A tyrosine on a β-strand is the landmark of this site, offering a ring to lean on, a hydroxyl to hydrogen-bond with and an accessible backbone. Acidic loops lie to one side of it and a helix bearing leucine and methionine to the other. The target is a ribosomal protein/NADH dehydrogenase domain-containing protein from flowering plants (Mesangiospermae), and the binder is a nanobody.

Target sequence: MFLLQLLNLLRFLYIQRPERVRVEMAWRGNLSRNLKELRVLFCQTSPASAQTREFVQKNYKDLKTLNPRFPILIRECSGVEPQLWARYDMGMEKSVYLEGLTEPQITKMLEELVKGGVAAKA

Starting nanobody: QVQLVETGGGLVQAGGSLRLSCAASGNFFLLNEVGWFRQAPGKQRELVAAIRISGKTEYADSVKGRFTISRDNTKGSVYLQMNSLKPEDTAVYYCAAVIVISSSGRFDYWGRGTQVTVSS

Structure prediction before any mutation:
């Protein structure tokens, strides 16, 4: 059972990391549990989307590896204002505008979208 | 967690000016949108002005040309400059903010409000 062995390895690596790092990284594995879909909208070339393009370049592979069946839609449209969209249960959606944010700040906004699923449960 | 505190309210004569300030504690750079709302006695709360993290602004028609919203992301503050004040502008003014915009359009964080009274 290669998938079970892989899951056990991932759990082993996760436990061995410092507790503060494990807590800060835990939300990345929970996209599929908290969200139904993530969409990232941006312009291929505009300076307003540059940090969003960097965010996608740096994070997409890791997020997809941790959430292999979870839809992460990358939407490149000319002239679009850069945005993250999260779809939740019951058709609820939340979004955030990304213009003016650095890549680390965009990563923080994604964390807030994932935590927004927690707020919706209340 | 974000706490919002409004200051700068008070009594002013018609035609005068006031500057409202909204100080945010916590991760201010994450406030995707900040707005000023007002509520007069017996009336519904209404949006006055809003500003996105990018600096893009929106104004109610009743205040366009008289009010200016601005933000200082480094100080964690948002301002509402109110010029040419009218008695009709008398209300409690609230600062409100959201980190993530919901499909409901609601702001998640609200200040206590500051009274603005414009005498004729």
């Amino acid at each position: 059972m290669f998938l079970l062995q892989l899951l056990n390895l991932l759990r082993f690596l996760y436990i061995q990391r410092p507790e503060r790092v494990r807590v800060e990284m835990a939300w990345r594995g929970n996209l599929s549990r908290n969200l139904k879909e993530l969409r990232v909208l941006f312009c291929q070339t505009s300076p307003a989307s540059a940090q969003t393009r960097e965010f996608v370049q740096k994070n997409y592979k890791d997020l997809k590896t941790l959430n292999p069946r979870f839809p992460i839609l990358i939407r490149e449209c000319s002239g679009v204002e850069p945005q993250l969209w999260a779809r939740y249960d019951m058709g609820m959606e939340k979004s955030v505008y990304l213009e003016g944010l650095t890549e680390p700040q965009i990563t923080k906004m994604l964390e807030e979208l994932v935590k927004g699923g927690v707020a919706a449960k209340a | 967690q974000v706490q919002l505190v409004e200051t700068g309210g008070g009594l002013v004569q018609a035609g005068g000016s006031l500057r409202l300030s909204c100080a945010a504690s916590g991760n201010f750079f994450l406030l995707n949108e900040v707005g000023w709302f007002r509520q007069a006695p017996g009336k519904q709360r209404e949006l006055v002005a809003a500003i996105r993290i990018s600096g893009k602004t929106e104004y109610a028609d009743s205040v366009k040309g008289r009010f200016t919203i601005s933000r200082d992301n480094t100080k964690g503050s948002v301002y509402l400059q109110m010029n040419s004040l009218k008695p009709e502008d008398t209300a409690v003014y609230y600062c409100a903010a959201v980190i993530v915009i919901s499909s409901s359009g609601r702001f998640d964080y609200w200040g206590r409000g500051t009274q603005v009274t414009v005498s004729s």

Residues are numbered sequentially along each chain, without an antibody numbering scheme. Every structure and binding effect described here is computed, not measured.

The landmark is the target's Tyr97, where all three of the nanobody's CDR loops meet. Each mutant is made from the current lead, initially the starting nanobody, and compared with it.

The first mutant combines Arg52 to His in CDR2 with Ile101 to Thr in CDR3, and it scores far below the current lead. Arg52 forms a salt bridge with the target's Glu81 while hydrogen-bonding to Tyr97 and lying against it. Ile101 also touches Tyr97, and its backbone pairs with the target's Ser95. The mutant cannot be placed reliably, but histidine probably lacks the reach and charge for Glu81, and threonine offers the ring less nonpolar surface.

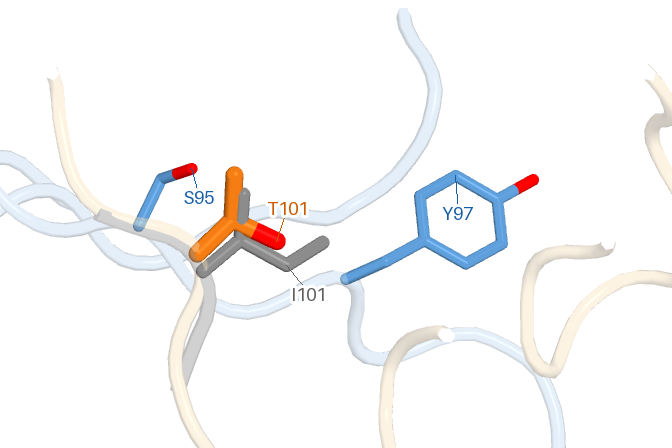
Ile101 to Thr beside the target's Ser95 and Tyr97, with the old side chain gray, the new one orange and target residues blue. Only one of the repeated predictions is pictured each time, with dashes for its possible hydrogen bonds; the text goes by what most predictions agree on, which may be fewer bonds.

Asn32 to Val in CDR1, again with Ile101 to Thr, is predicted to weaken binding. Asn32 rests against the target's Val96 and Tyr97 and hydrogen-bonds to the Tyr97 backbone, which a valine side chain cannot do. The new arrangement is uncertain, and either mutation could be responsible.

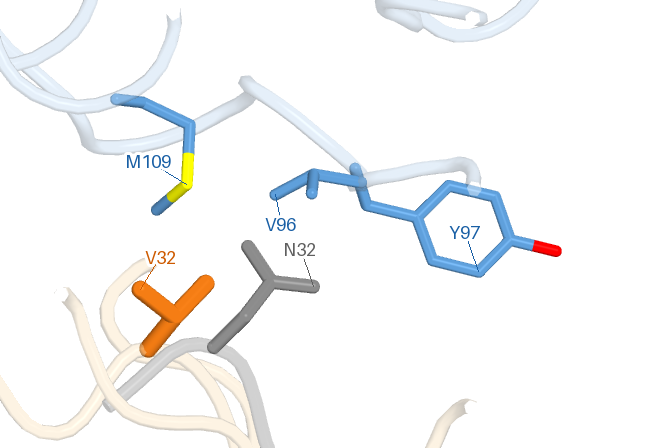
Asn32 to Val, with the target's Val96, Tyr97 and Met109.

Leu30 to Phe in CDR1 and Ser54 to Lys in CDR2 are together predicted to be harmful. Leu30 lies against the target's helical Lys108, and Ser54 against its Glu99. A lysine near a glutamate looks attractive, yet no dependable model of the complex emerges. One or both larger side chains may fit poorly.

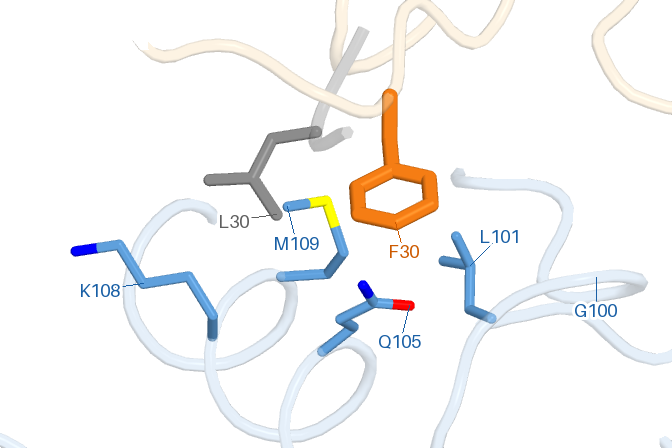
Leu30 to Phe, with the target's Leu101, Gln105, Lys108 and Met109.

Pairing Asn32 to Ser with Ile99 to Leu in CDR3 is predicted to impair binding severely. Serine is polar but may be too short for the hydrogen bond to the target's Tyr97 backbone, while leucine shifts the branch point of a side chain that touches the target's Glu112. With the binding mode unresolved, both explanations are tentative.

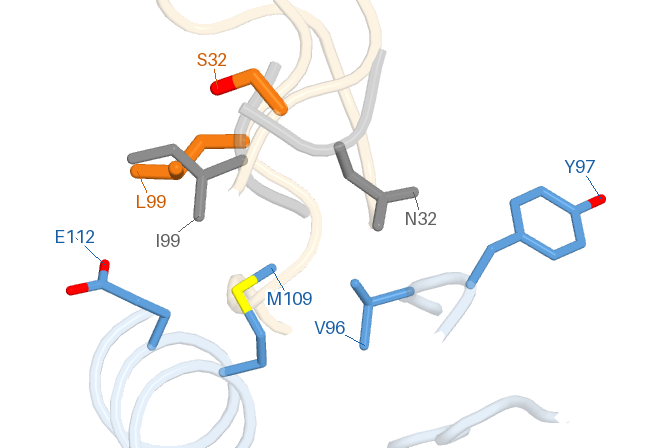
Ile99 to Leu and Asn32 to Ser, overlaid on the earlier design's pose near the target's Val96, Tyr97, Met109 and Glu112.

With Leu30 to Trp and Arg52 to Trp, the mutant scores far below the current lead. Tryptophan cannot replace the salt bridge to the target's Glu81, and a second bulky ring must find room where Leu30 meets Lys108. The model settles on no trustworthy arrangement.

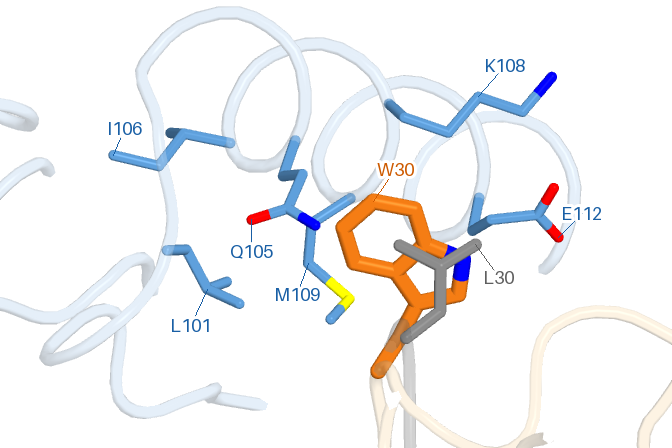
Leu30 to Trp, with the target's Gln105, Lys108, Met109 and Glu112.

Arg52 to Thr together with Ile101 to Asp is predicted to be very harmful. Both original residues touch the target's Tyr97. The new contacts are unknown, but threonine removes the charge that complements Glu81, and aspartate brings a negative one, costly to shield from water, to a nonpolar contact.

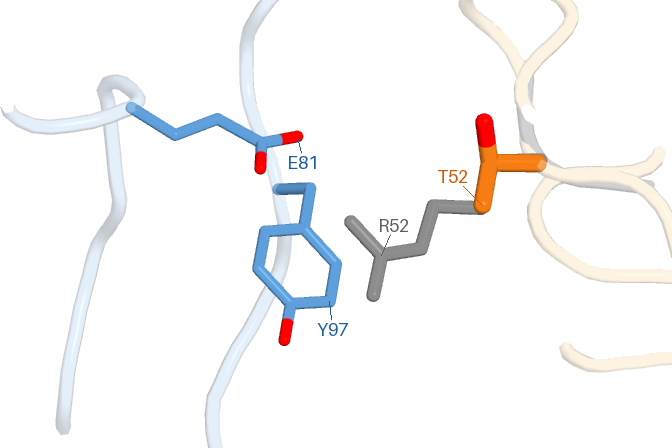
Arg52 to Thr, overlaid on the earlier design's pose beside the target's Glu81 and Tyr97.

Ile101 to Trp and Phe107 to Tyr, both in CDR3, are predicted to improve binding, and this mutant becomes the current lead. Trp101 keeps the backbone pairing with the target's Ser95 and the contact with Tyr97, which a broad ring may suit. Position 107 has no consistent target contact before or after, and the nanobody's Ser103 loses its backbone pairing with the target's Glu93. These contacts do not clearly account for the gain.

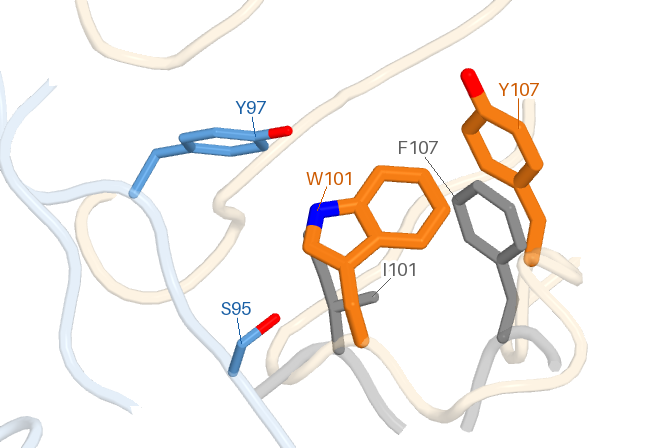
Ile101 to Trp and Phe107 to Tyr, with the target's Ser95 and Tyr97.

The mutant carrying Ser54 to Ile and, in CDR3, Tyr109 to Phe scores below the current lead. Ile54 still touches the target's Glu99, but sets a hydrocarbon beside a charged group. Tyr109 reaches the target's Ala120 in the current lead, whereas phenylalanine makes no lasting contact. Either missing hydroxyl might matter.

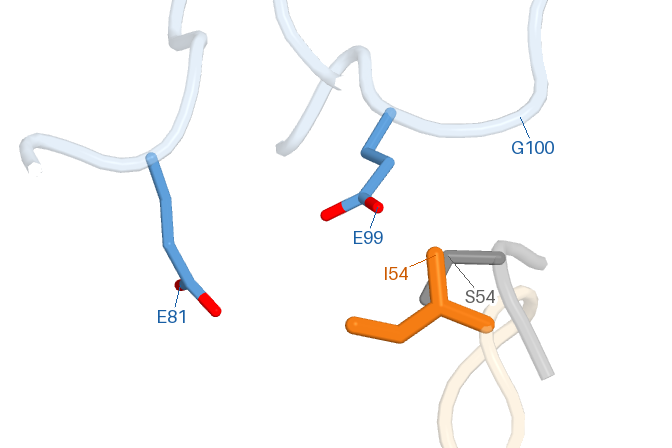
Ser54 to Ile, with the target's Glu81, Glu99 and Gly100.

Ile53 to Leu in CDR2, combined with Tyr109 to Val, is predicted to weaken binding greatly. Ile53 makes a hydrophobic contact with the target's Leu101, which may depend on its shape, and valine is probably too short to reach Ala120 as tyrosine does. No reliable structure is available to separate the effects.

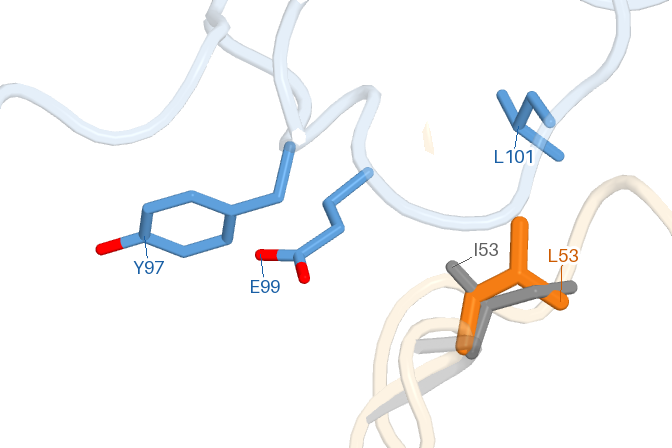
Ile53 to Leu, overlaid on the earlier design's pose near the target's Tyr97, Glu99 and Leu101.

Introducing Arg52 to Pro and Tyr109 to Pro yields a mutant that scores far below the current lead. Its placement is uncertain, but the side chains that reach the target's Glu81, Tyr97 and Ala120 from these positions are gone. Proline also restricts the backbone and removes its amide hydrogen, so the loops themselves may be distorted.

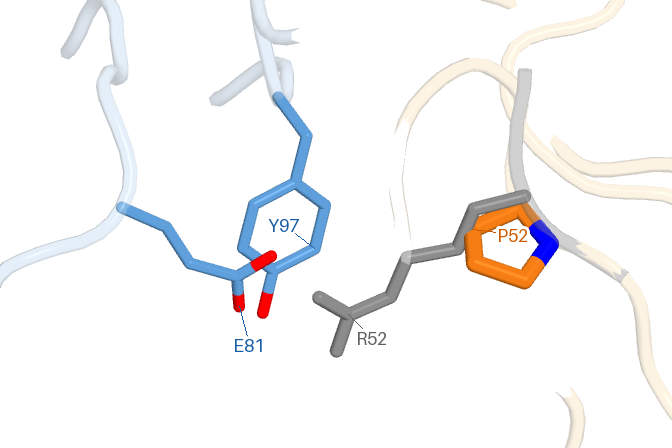
Arg52 to Pro, overlaid on the earlier design's pose beside the target's Glu81 and Tyr97.

Val100 to Phe in CDR3, with Trp101 to Ile, is predicted to impair binding. In the current lead, Val100 sits between the target's strand and helix, against Val96 and Leu113. Phenylalanine keeps these neighbors and adds Lys94, Met109 and Glu112, while Ile101 preserves the contacts with Ser95 and Tyr97. Touching more does not guarantee a better fit: the rigid ring may crowd this groove, or the loss of tryptophan may count.

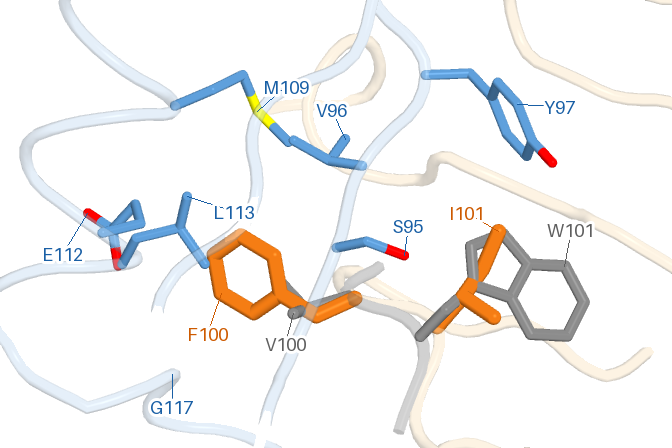
Val100 to Phe and Trp101 to Ile, with the target's Ser95, Val96, Tyr97, Met109, Glu112 and Leu113.

Val100 to Leu with Ser102 to Thr, also in CDR3, is predicted to strengthen binding greatly, and the mutant takes over as the current lead. Leu100 gives up the target's Val96, keeps Leu113 and gains Lys94 and Glu112, whose side chains have nonpolar stems. Where Ser102 only grazes the target's Glu93, threonine rests against Lys94. A modest addition of carbon at each position plausibly tightens the fit, though their shares cannot be separated.

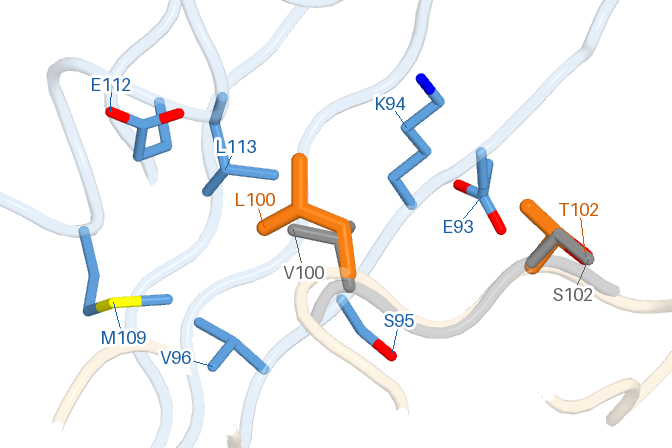
Val100 to Leu and Ser102 to Thr, with the target's Glu93, Lys94, Val96, Glu112 and Leu113.

Glu33 to Ile in CDR1, together with Trp101 to Ile, is predicted to be helpful, and both mutations pass into the current lead. Position 33 has no persistent target contact in either form, and Ile101 meets the target's Ser95 and Tyr97 as tryptophan does. In CDR2, Ile53 now also touches Tyr97, and Lys56 lies against the target's Glu81. Removing a negative charge may help indirectly near an acidic surface. Tryptophan is evidently dispensable here, which casts more suspicion on Phe100 in the earlier mutant.

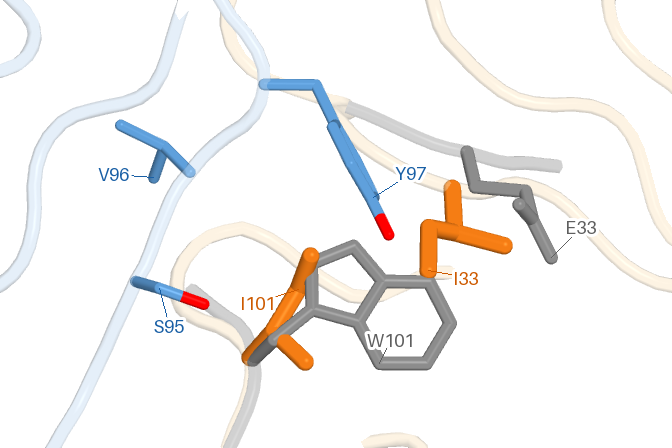
Trp101 to Ile and Glu33 to Ile, with the target's Ser95, Val96 and Tyr97.

Asn32 to Ile plus Ser103 to Arg in CDR3 is predicted to be strongly harmful. Isoleucine cannot supply the side-chain hydrogen bond to the target's Tyr97 backbone. Ser103 has no stable target contact to lose by now, although arginine could bring a clash of its own. The complex is not modelled convincingly, so the cause remains an inference.

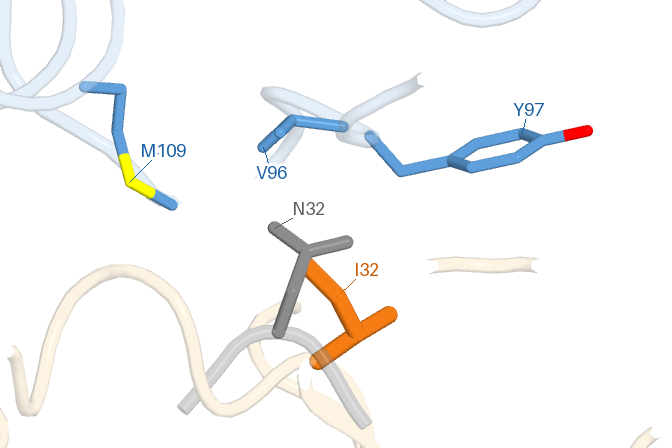
Asn32 to Ile, with the target's Val96, Tyr97 and Met109.

A mutant with Ile99 to Phe and Leu100 to Gly scores far below the current lead. Ile99 only brushes the target's Val96 and Met109, whereas phenylalanine lies against Met109, Glu112 and Leu113, and the nanobody's Leu30 gains Glu112. Glycine, however, trades leucine's hold on Lys94, Glu112 and Leu113 for faint contact with the strand, and Ile101 no longer nestles against the target's Ser95. The neighboring ring apparently cannot compensate for losing leucine, and glycine may also loosen the loop.

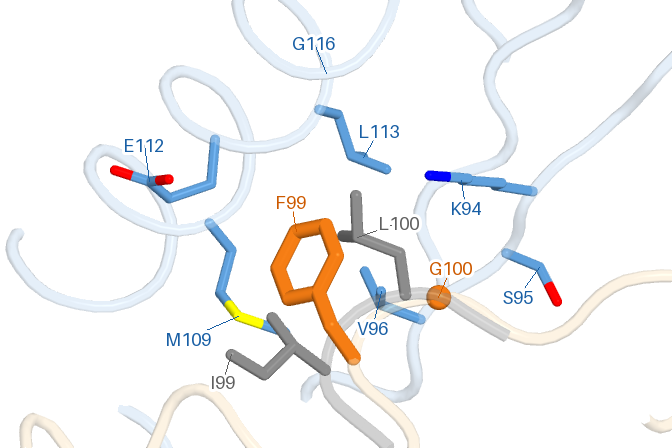
Leu100 to Gly and Ile99 to Phe, with the target's Lys94, Ser95, Val96, Met109, Glu112 and Leu113.

The best design overall carries Glu33 to Ile, Val100 to Leu, Ser102 to Thr and Phe107 to Tyr, with isoleucine restored at position 101. It scores far above the starting nanobody, and its interface is predicted with confidence.

Final nanobody: QVQLVETGGGLVQAGGSLRLSCAASGNFFLLNIVGWFRQAPGKQRELVAAIRISGKTEYADSVKGRFTISRDNTKGSVYLQMNSLKPEDTAVYYCAAVILITSSGRYDYWGRGTQVTVSS

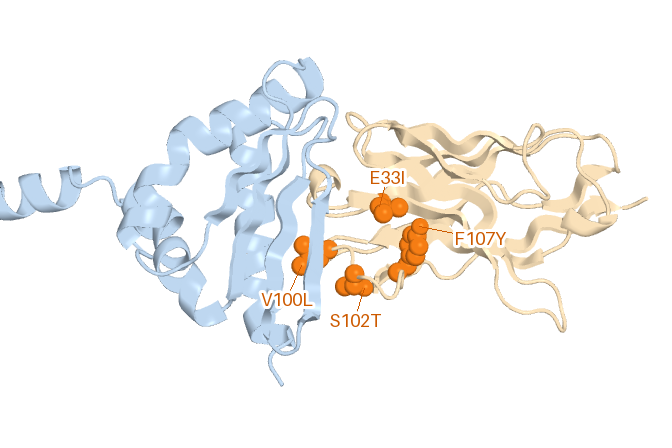
The whole final complex, with the target pale blue, the nanobody pale orange and side chains that differ from the start as orange spheres.

The predictions favor a binder that surrounds the target's Tyr97 with both polar and nonpolar partners. Asn32 supplies a hydrogen bond to its backbone, Arg52 engages both Tyr97 and Glu81, and Lys56 adds a salt bridge to that glutamate. Ile53 covers the target's Tyr97 and Leu101, with a small, polar Ser54 beside Glu99. Position 101 of the nanobody suits a sizeable hydrophobic residue, isoleucine or tryptophan, whose backbone pairs with the target's Ser95.

Toward the helix, the favored combination is Leu100 against the target's Lys94, Glu112 and Leu113, with Thr102 against Lys94. The nanobody's Phe29, never varied, covers the target's Leu101, Gln105, Lys108 and Met109. Ile33 and Tyr107 accompany predicted gains without steady target contact.

The predictions discourage replacing the nanobody's Arg52, Asn32 or Tyr109, placing threonine or aspartate at 101, using glycine or phenylalanine at 100, and enlarging residues 30 and 54. Because every mutation is tested alongside another, these preferences are firmest where the pattern recurs, as at Arg52 and Asn32.